# Antibody Fv variants against a RidA family protein

The target, a RidA family protein from Actinomycetes: MTASAPTGPAQARHPYSPVRETPNGFVFISGQLGLAGDALVAGGVAGQTRQAFSNLRTRLASAGLGLEDVVKITVYLVSMSDRGAMDEVYQRSLPEPLPARTCVAVAELPYGARVELDAIAVRSPKA

The starting Fv: VH: QVELVQSGAEVKKPGESLKISCKGSGYTFTYHYIGWVRQAPGKGLEWMGDIYTGNGKTEYSPSFQGQVTISADKSISTAYLQWSSLKASDTAMYYCARSMLMGNAFSYWGQGTLVTVSS VL: DIALTQPASVSGSPGQSITISCTGTSSDGRRIDQVSWYQQHPGKAPKLMIYEFFLRASGVSNRFSGSKSGNTASLTISGLQAEDEADYYCSSYPGRYDQPVFGGGTKLTVL

Here is the predicted structure of the unmutated complex.
Amino acid sequence: MTASAPTGPAQARHPYSPVRETPNGFVFISGQLGLAGDALVAGGVAGQTRQAFSNLRTRLASAGLGLEDVVKITVYLVSMSDRGAMDEVYQRSLPEPLPARTCVAVAELPYGARVELDAIAVRSPKA
Amino acid sequence: QVELVQSGAEVKKPGESLKISCKGSGYTFTYHYIGWVRQAPGKGLEWMGDIYTGNGKTEYSPSFQGQVTISADKSISTAYLQWSSLKASDTAMYYCARSMLMGNAFSYWGQGTLVTVSS
Amino acid sequence: DIALTQPASVSGSPGQSITISCTGTSSDGRRIDQVSWYQQHPGKAPKLMIYEFFLRASGVSNRFSGSKSGNTASLTISGLQAEDEADYYCSSYPGRYDQPVFGGGTKLTVL
């Protein structure tokens, strides 16, 4: 039995920040799915991976960053049988040096997605 | 195609009850929250409260806490705003609006329901 | 809570650029977050134009752009057109424990 019981007022809003930066320049980006607008894109895990990277690039740009600033990616899949198709897109989506990576399978992802990308970026100090 | 269709205009007297509706279509109703926004004649937009339709949890602006009830019926993809006792000052346009899937902006809006409360 | 202040009105001629500001104030030092901009033509529902300070909503012209500096968000409309004449509202969705809020609105007149 999970014993956690919330005691505060109900919250209706989505309870997360799209992008969160620490004072020392680490930038955390909420997980990105293969959504265009509010719909999962066609093309299975490969199509969704392409869209998730596009969405990640957009979130990074809102913080003044690019994919070259990403140092860690966690890839969530609903099946490890999809890793090959995901990797075909993944390897084309990122500049060198490649970020550190975790890739795991999970029971399910939000909205029936087949892939989700979680990223950490670092802002360079002022030049 | 995402659409929010609100119930029709209402003319009421002070003290009467009212429940207006907002029916969503073209999306998974339980994945979003629905907000209610008031606009008094000639005035700006005013957030009243939200409901997360997946679990029924609500949040109200302090200005409207205890003044209205926000609810939803997910079996018919419909959110509601209701008053137990209307006041003349409740005369306004009332909009429902749906959140983005992965964010808190209101990406789609109903056409509005004009509520007129007069003696 | 955060209050959002917008100018009551702005005006411009066709082809010009105009900027509408949205400045947050609070007694406890809270800052604006997740600022969105909505356009409202007379008799119509608001339409989302910009969200999260900078991002254009689907189908919105690239003539509309958002920016921020300090605790002020700004909406800039370039190449002003007659159909841009409308009321514009900013909103802030601050942290989980703060209430969302709308600014008072700005009437844009195209001369």
């Amino acid at each position: 039995m999970t014993a956690s019981a919330p005691t505060g007022p109900a919250q209706a809003r989505h309870p997360y920040s799209p992008v969160r930066e620490t004072p020392n320049g680490f930038v955390f980006i909420s997980g990105q799915l293969g959504l265009a607008g509010d719909a999962l894109v066609a093309g299975g895990v490969a199509g969704q991976t392409r869209q998730a990277f596009s969405n990640l690039r957009t979130r990074l740009a809102s913080a003044g960053l690019g994919l070259e600033d990403v140092v860690k990616i966690t890839v969530y899949l609903v099946s490890m049988s999809d890793r090959g198709a995901m990797d075909e897109v993944y390897q084309r989506s990122l500049p060198e040096p490649l970020p550190a990576r975790t890739c795991v399978a999970v029971a399910e992802l939000p909205y029936g997605a087949r892939v989700e990308l979680d990223a950490i970026a670092v802002r360079s100090p002022k030049a | 195609q995402v659409e929010l269709v609100q119930s029709g205009a209402e003319v009421k007297k002070p003290g009467e009850s009212l429940k207006i509706s907002c029916k969503g279509s073209g999306y998974t109703f339980t994945y979003h929250y629905i907000g209610w926004v008031r606009q008094a004649p000639g005035k700006g937009l005013e957030w009243m409260g939200d409901i997360y339709t997946g679990n029924g949890k609500t949040e109200y602006s302090p200005s409207f806490q205890g003044q209205v009830t926000i609810s939803a019926d997910k079996s018919i993809s419909t959110a509601y705003l209701q008053w137990s006792s209307l006041k003349a000052s409740d005369t306004a346009m009332y909009y429902c609006a749906r959140s983005m899937l992965m964010g808190n902006a209101f990406s789609y809006w109903g056409q509005g329901t004009l509520v007129t409360v007069s003696s | 809570d955060i209050a959002l202040t917008q100018p009551a009105s702005v005006s411009g001629s066709p082809g010009q650029s105009i900027t509408i500001s949205c400045t947050g104030t609070s007694s406890d030092g809270r800052r604006i977050d997740q600022v969105s901009w909505y356009q409202q033509h007379p008799g119509k529902a608001p339409k989302l134009m910009i969200y999260e300070f900078f991002l254009r909503a689907s189908g919105v012209s690239n003539r509309f752009s958002g920016s921020k500096s300090g605790n002020t968000a700004s909406l800039t409309i370039s190449g002003l057109q007659a159909e841009d004449e409308a009321d514009y509202y900013c909103s802030s969705y601050p942290g989980r424990y703060d209430q969302p809020v709308f600014g008072g609105g700005t009437k844009l007149t195209v001369l």

The site comprised a loop running from Ala10 to Pro18, neighboring loops bearing Leu33, Leu35, Asp38 and Tyr111, and a helix presenting Thr58, Arg59 and Ser62. Antibody residues are marked HC (heavy chain) or LC (light chain), and unmarked residues belong to the target. Numbering is sequential along each chain.

All structures and binding effects described here were computed, and none should be taken as an experimental finding. Each step was compared with the parent, the best design up to that point.

## Step 1: HC N104D and LC P100L

HC N104D with LC P100L was predicted to bind far more loosely than the parent. HC Asn104 had rested against His14 and hydrogen-bonded to its backbone, while LC Pro100 lay against Arg13. The variant could not be placed reliably. Losing the amide's hydrogen-bond donor may have hurt, but neither mutation was tested alone.

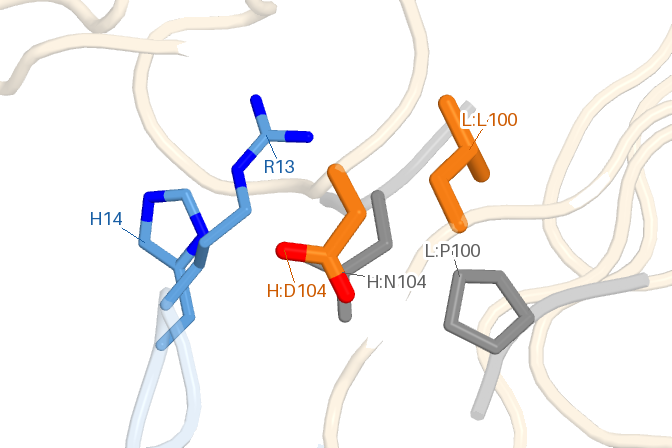
HC N104D and LC P100L beside Arg13 and His14, with old side chains gray, new ones orange and target residues blue. These views use one predicted model apiece and draw its polar contacts as dashes; some don't hold up in repeat predictions, and the text doesn't count them.

## Step 2: HC E59R and LC R96K

For HC E59R with LC R96K, the computed verdict on binding was strongly unfavorable. HC Glu59 had formed a salt bridge with Arg13, and the LC Arg96 backbone had hydrogen-bonded to Gln11 and Arg13. No dependable complex emerged. Putting a positive charge opposite Arg13 plausibly turned attraction into repulsion.

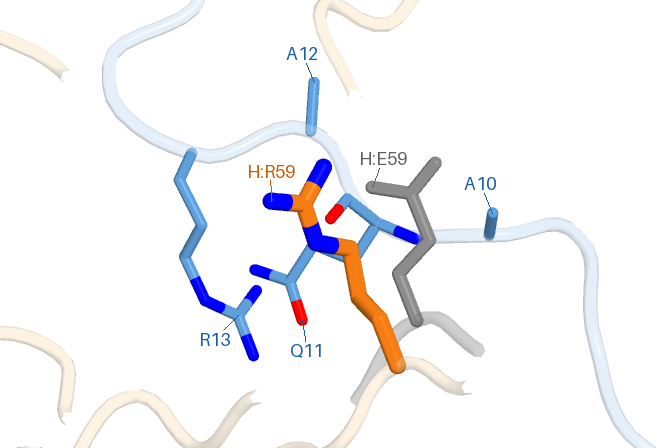
HC E59R beside the target stretch from Ala10 to Arg13.

## Step 3: LC G95T and LC R96I

LC G95T and LC R96I seemed inconsequential for predicted binding, and the parent stayed. LC position 95 only grazed Arg13 before and after. LC Ile96 settled against Pro15, giving up the arginine's packing on Gln11 and its backbone hydrogen bonds to Gln11 and Arg13. LC Gln34 also left Pro18. The new nonpolar contact may have offset these losses.

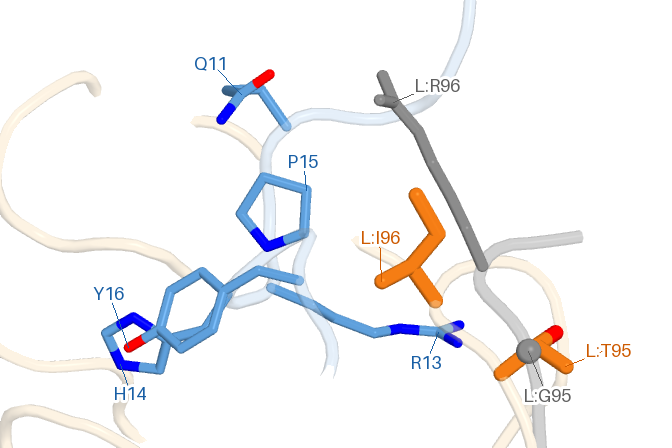
LC G95T and LC R96I near Gln11, Arg13 and Pro15.

## Step 4: HC Y52S and LC P100E

HC Y52S with LC P100E was predicted to bind more tightly, and both were carried forward. The smaller HC Ser52 kept the tyrosine's contact with Ala12. LC Glu100 lay against Arg13 as the proline had, and added a salt bridge to it. That charge pairing may have helped, although its effect could not be separated from that of the serine.

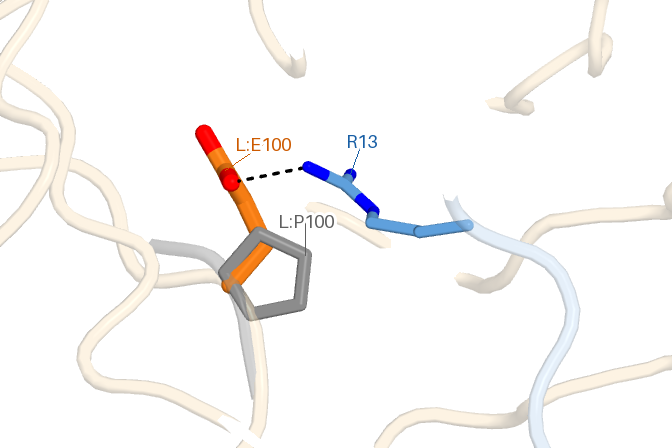
LC P100E next to Arg13.

## Step 5: HC D50Q and HC G103Q

The modelled verdict on HC D50Q with HC G103Q was neutral, so neither was kept. HC position 50 stayed against Arg13 but traded a salt bridge for a hydrogen bond. HC Gly103 had skimmed His14 and Tyr16, and the glutamine skimmed His14 and Arg59.

The antibody also shifted. The HC Met102 backbone gained a hydrogen bond to Tyr16, and LC Tyr93 met Ala12 and bonded to the Arg13 backbone. Meanwhile HC Tyr33 left Ala12 and His14, and HC Ser52 left Ala12. Gains and losses apparently balanced.

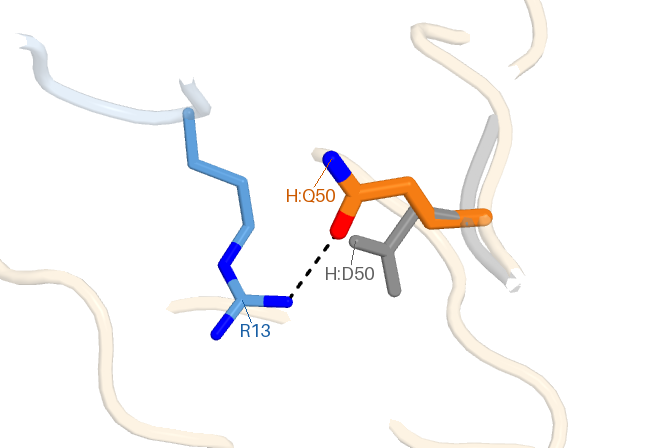
HC D50Q beside Arg13, with the old binder laid onto the new pose.

## Step 6: HC D50Y and HC N104L

Placed in the parent, HC D50Y and HC N104L appeared highly unfavorable to predicted binding. HC Asp50 had paired with the charge of Arg13, and HC Asn104 had hydrogen-bonded to Arg13 and the His14 backbone. The new arrangement was uncertain, but a bulky ring and a nonpolar leucine probably suited these polar partners poorly.

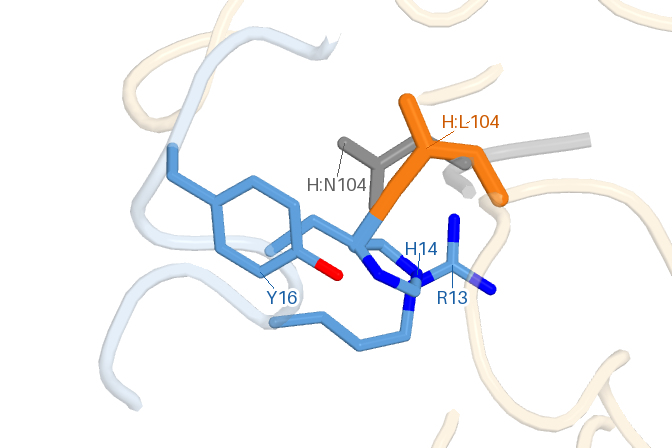
HC N104L among Arg13, His14 and Tyr16.

## Step 7: HC M102L and HC F106Y

HC M102L with HC F106Y was expected to bind much more weakly than the parent. HC Met102 had nestled against Leu33, Leu35 and Tyr111, whereas HC Phe106 hardly reached Arg13. The variant had no trustworthy structure. Branched leucine may have fitted the patch less well than flexible methionine, or the added hydroxyl may have disturbed CDR-H3.

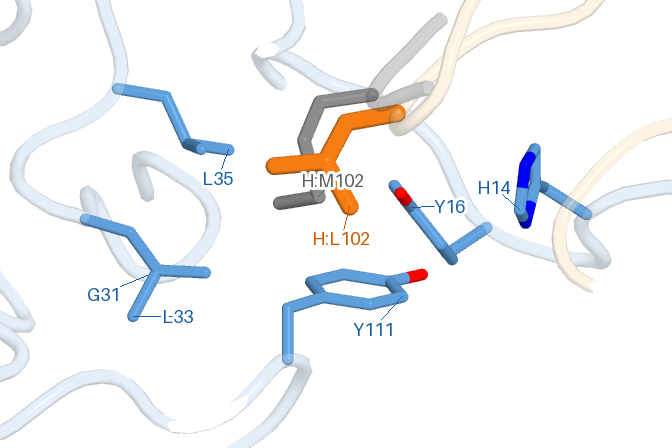
HC M102L facing Leu33, Leu35 and Tyr111.

## Step 8: HC M102G

For HC M102G alone, the predicted effect on binding was unfavorable. Glycine made a backbone hydrogen bond to Tyr111 but gave up the methionine's packing against Leu33, Leu35 and Tyr111. The backbones of HC Met100 and HC Leu101 also lost their hydrogen bonds to His14. This suggested that methionine both covered the hydrophobic patch and steadied its own loop.

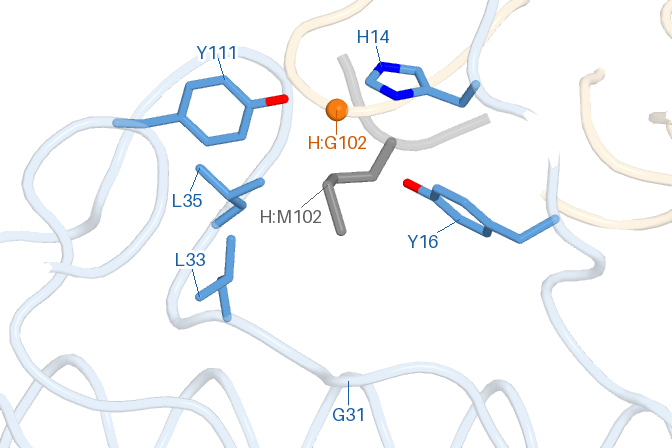
HC M102G with His14, Leu33, Leu35 and Tyr111 nearby.

## Step 9: HC G103S and LC Y97I

HC G103S and LC Y97I together seemed favorable to modelled binding, and both entered the parent. HC Ser103 only brushed His14, much as the glycine had brushed His14 and Tyr16. LC Tyr97 had leaned on Pro9, while the isoleucine made no lasting target contact. Elsewhere, HC His32 came against Asp38. These contacts did not clearly explain the improvement.

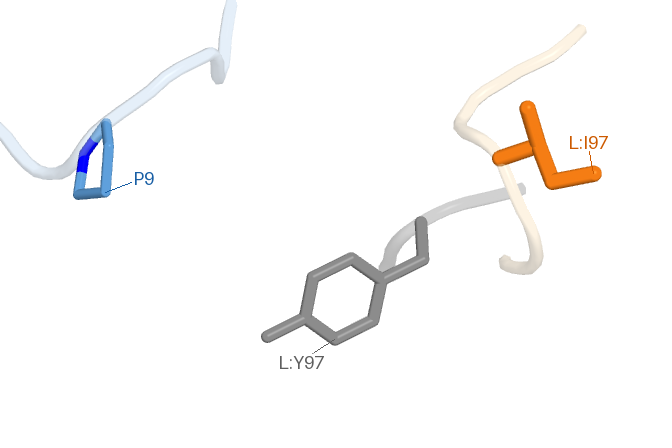
LC Y97I shown with Pro9.

## Step 10: HC Y33E and HC N104S

HC Y33E with HC N104S was computed to loosen binding greatly. HC Tyr33 had covered Ala12 and Arg13 and hydrogen-bonded to the latter. HC Asn104 had touched Arg13 and His14 and bonded to the His14 backbone. The new contacts could not be established. Glutamate lacks the ring's broad surface, and serine may have been too short to replace the amide.

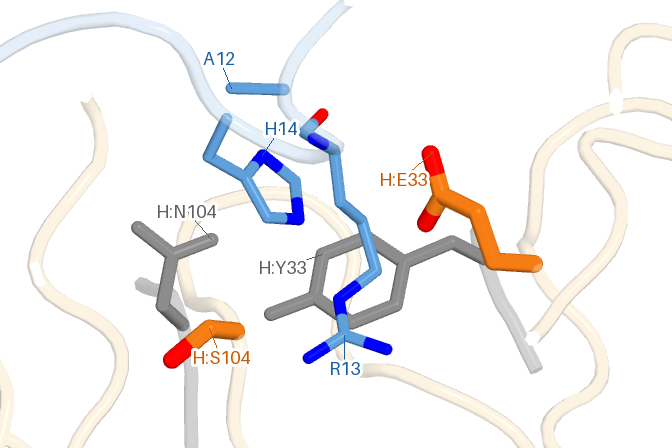
HC Y33E and HC N104S around Ala12, Arg13 and His14.

## Step 11: HC S52K and LC E100P

The computed verdict on HC S52K with LC E100P was favorable, and this variant became the parent. HC Lys52 kept the contact with Ala12. The restored LC Pro100 still lay against Arg13, without the glutamate's salt bridge.

Arg13 also lost its salt bridge to HC Asp50 and its hydrogen bond to HC Tyr33. In exchange, HC Glu59 regained a salt bridge to it and packed against both Gln11 and Arg13. An acid at LC position 100 was thus dispensable here, perhaps because another could serve Arg13.

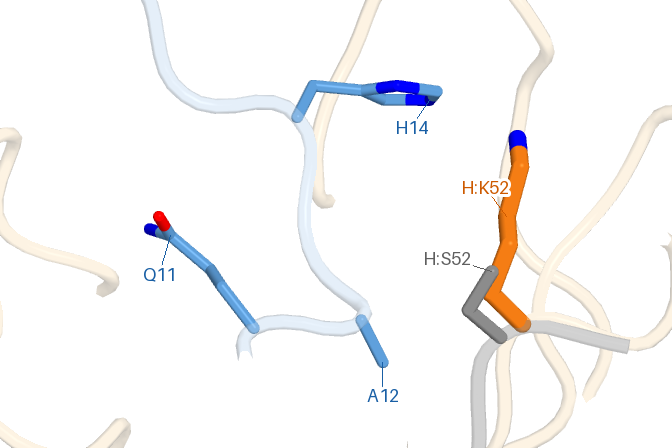
HC S52K near Gln11, Ala12 and His14.

## Step 12: HC L101N and LC R96Y

HC L101N and LC R96Y appeared very damaging to predicted binding. HC Leu101 had packed against Leu35, Asp38 and Tyr111, with backbone hydrogen bonds to His14, Asp38 and Tyr111. LC Arg96 had made only glancing contact with Gln11 and Arg13 in this parent. No reliable binding mode was found. Polar asparagine probably matched the leucine's surroundings badly, though the tyrosine may have contributed.

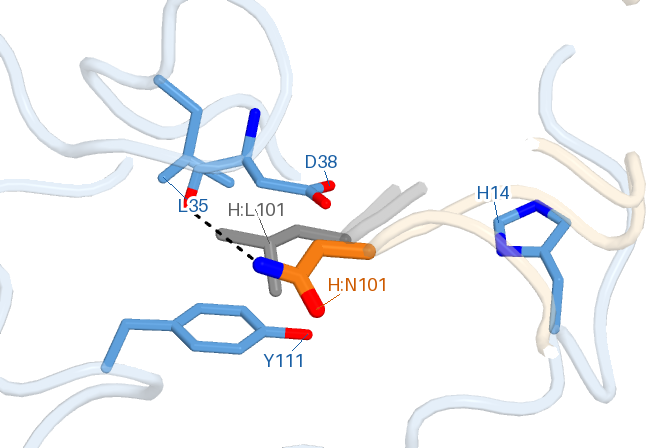
HC L101N among His14, Leu35, Asp38 and Tyr111.

## Step 13: LC R96T

LC R96T was predicted to tighten binding and was carried forward. Where the arginine had scarcely reached Gln11 and Arg13, the LC Thr96 backbone hydrogen-bonded to both. As the only mutation, it accounted for the gain. Arginine had made the same bonds in the starting design, so the compact threonine may simply have helped CDR-L3 hold a suitable shape.

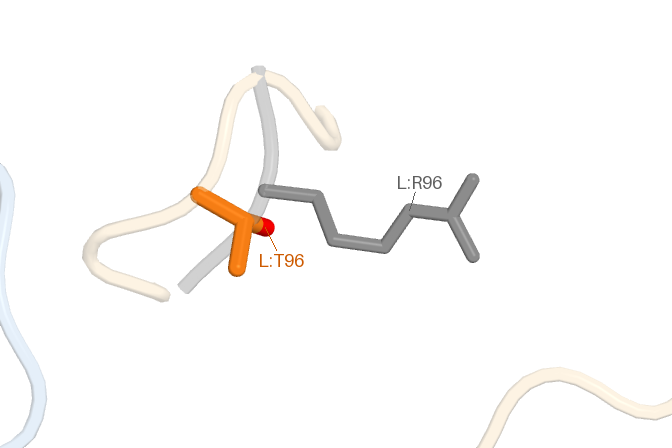
LC R96T, with no target residue close enough to be drawn.

## Step 14: HC Y31K and HC L101Y

For HC Y31K with HC L101Y, the modelled verdict was sharply unfavorable. HC Tyr31 and HC Leu101 had both pressed against Tyr111, with the leucine also meeting Leu35 and Asp38. The variant's position on the target was unresolved. Lysine removed an aromatic partner for Tyr111, and tyrosine may have been too large for the leucine's place.

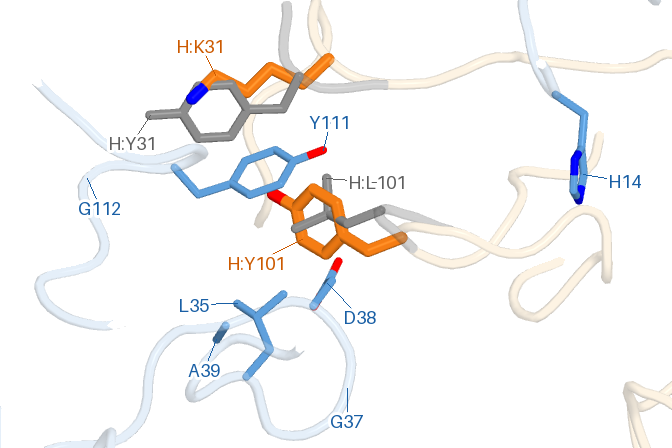
HC Y31K and HC L101Y near Leu35, Asp38 and Tyr111.

## Step 15: HC S99Y and HC N104S

In the parent, HC S99Y and HC N104S seemed strongly detrimental to computed binding. HC Ser99 had sat at the fringe of His14 and Asp38, while HC Asn104 had packed against Arg13 and His14 and bonded to the His14 backbone. Without a credible complex, crowding by the tyrosine and loss of the amide both remained possible causes.

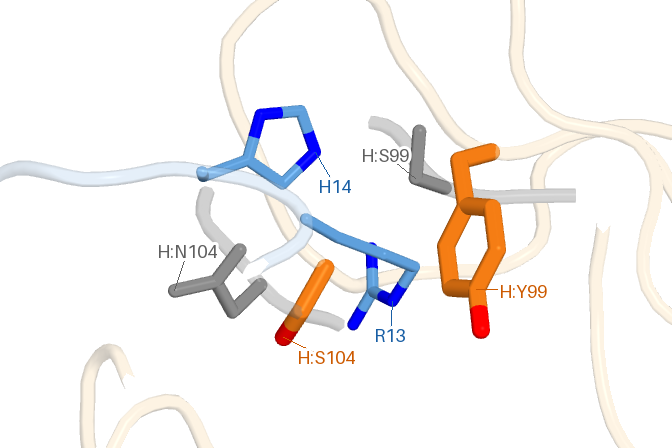
HC S99Y and HC N104S beside Arg13 and His14.

## Step 16: HC E59Q and HC M100K

HC E59Q with HC M100K was expected to bind far less tightly than the parent. HC Glu59 had touched Gln11, hydrogen-bonded to the Ala12 backbone and formed a salt bridge with Arg13. The HC Met100 backbone had bonded to His14. The resulting interface was indeterminate. Both mutations made the antibody more positive, which likely suited the Arg13 loop poorly.

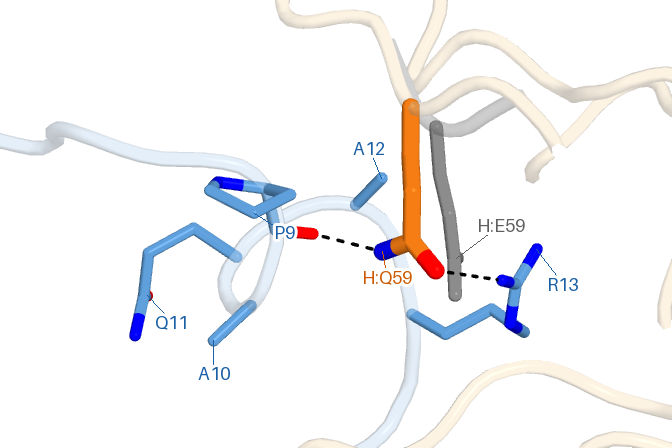
HC E59Q alongside the target stretch from Pro9 to Arg13.

## Step 17: HC Y31M and LC L55H

The predicted verdict on HC Y31M with LC L55H was heavily unfavorable. HC Tyr31 had rested on Tyr111, and LC Leu55 had lightly brushed Thr58, Arg59 and Ser62. The variant could not be positioned with confidence. Losing the aromatic contact may have mattered, as may placing a polar ring beside the helix.

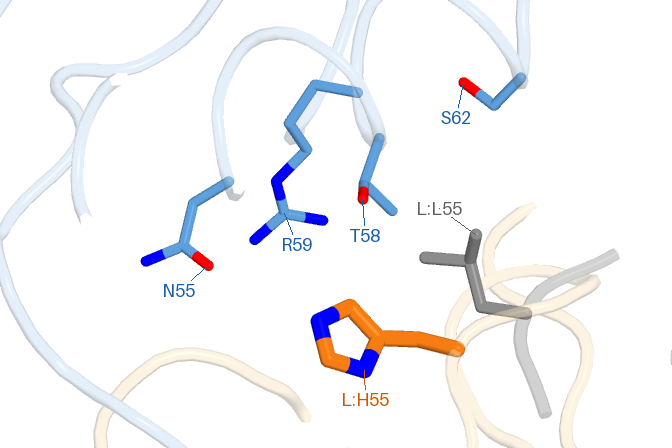
LC L55H near Thr58, Arg59 and Ser62.

## The best design and what the target favored

The best design in the series came from step 13 and was predicted to bind far better than the start. It differed from the starting Fv by HC Y52K, HC G103S, LC R96T and LC Y97I.

Its sequence: VH: QVELVQSGAEVKKPGESLKISCKGSGYTFTYHYIGWVRQAPGKGLEWMGDIKTGNGKTEYSPSFQGQVTISADKSISTAYLQWSSLKASDTAMYYCARSMLMSNAFSYWGQGTLVTVSS VL: DIALTQPASVSGSPGQSITISCTGTSSDGRRIDQVSWYQQHPGKAPKLMIYEFFLRASGVSNRFSGSKSGNTASLTISGLQAEDEADYYCSSYPGTIDQPVFGGGTKLTVL

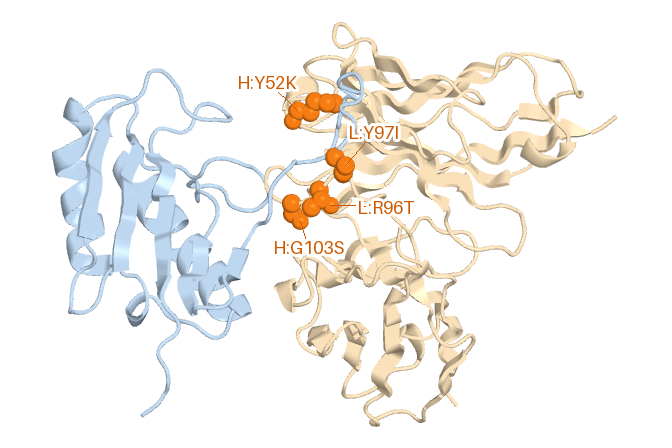
The whole final complex, with the target pale blue, the binder pale orange and side chains that differ from the start as orange spheres.

In this confidently modelled interface, the predictions favored surrounding Arg13 and His14 with acidic, aromatic and hydrogen-bonding partners: the acid of HC Glu59, the rings of HC Tyr33 and LC Tyr93, and the amide of HC Asn104. The CDR-L3 backbone added hydrogen bonds to Gln11 and Arg13, with threonine preferred over arginine at LC position 96.

At Leu33, Leu35 and Tyr111, they favored fitted hydrophobic side chains, namely HC Leu101 and HC Met102 flanked by aromatic HC Tyr31. Salt bridges from HC Arg98 to Asp38 and from LC Glu52 to Arg59 were present but never tested. HC position 52 appeared permissive, meeting Ala12 as tyrosine, serine or lysine.

The predictions argued against removing the side chain of HC Met102. With less certainty, because the mutations came in pairs, they also argued against neutralizing or reversing the charge of HC Glu59, replacing HC Asn104, removing the rings of HC Tyr31 or HC Tyr33, and making HC Leu101 polar or bulkier.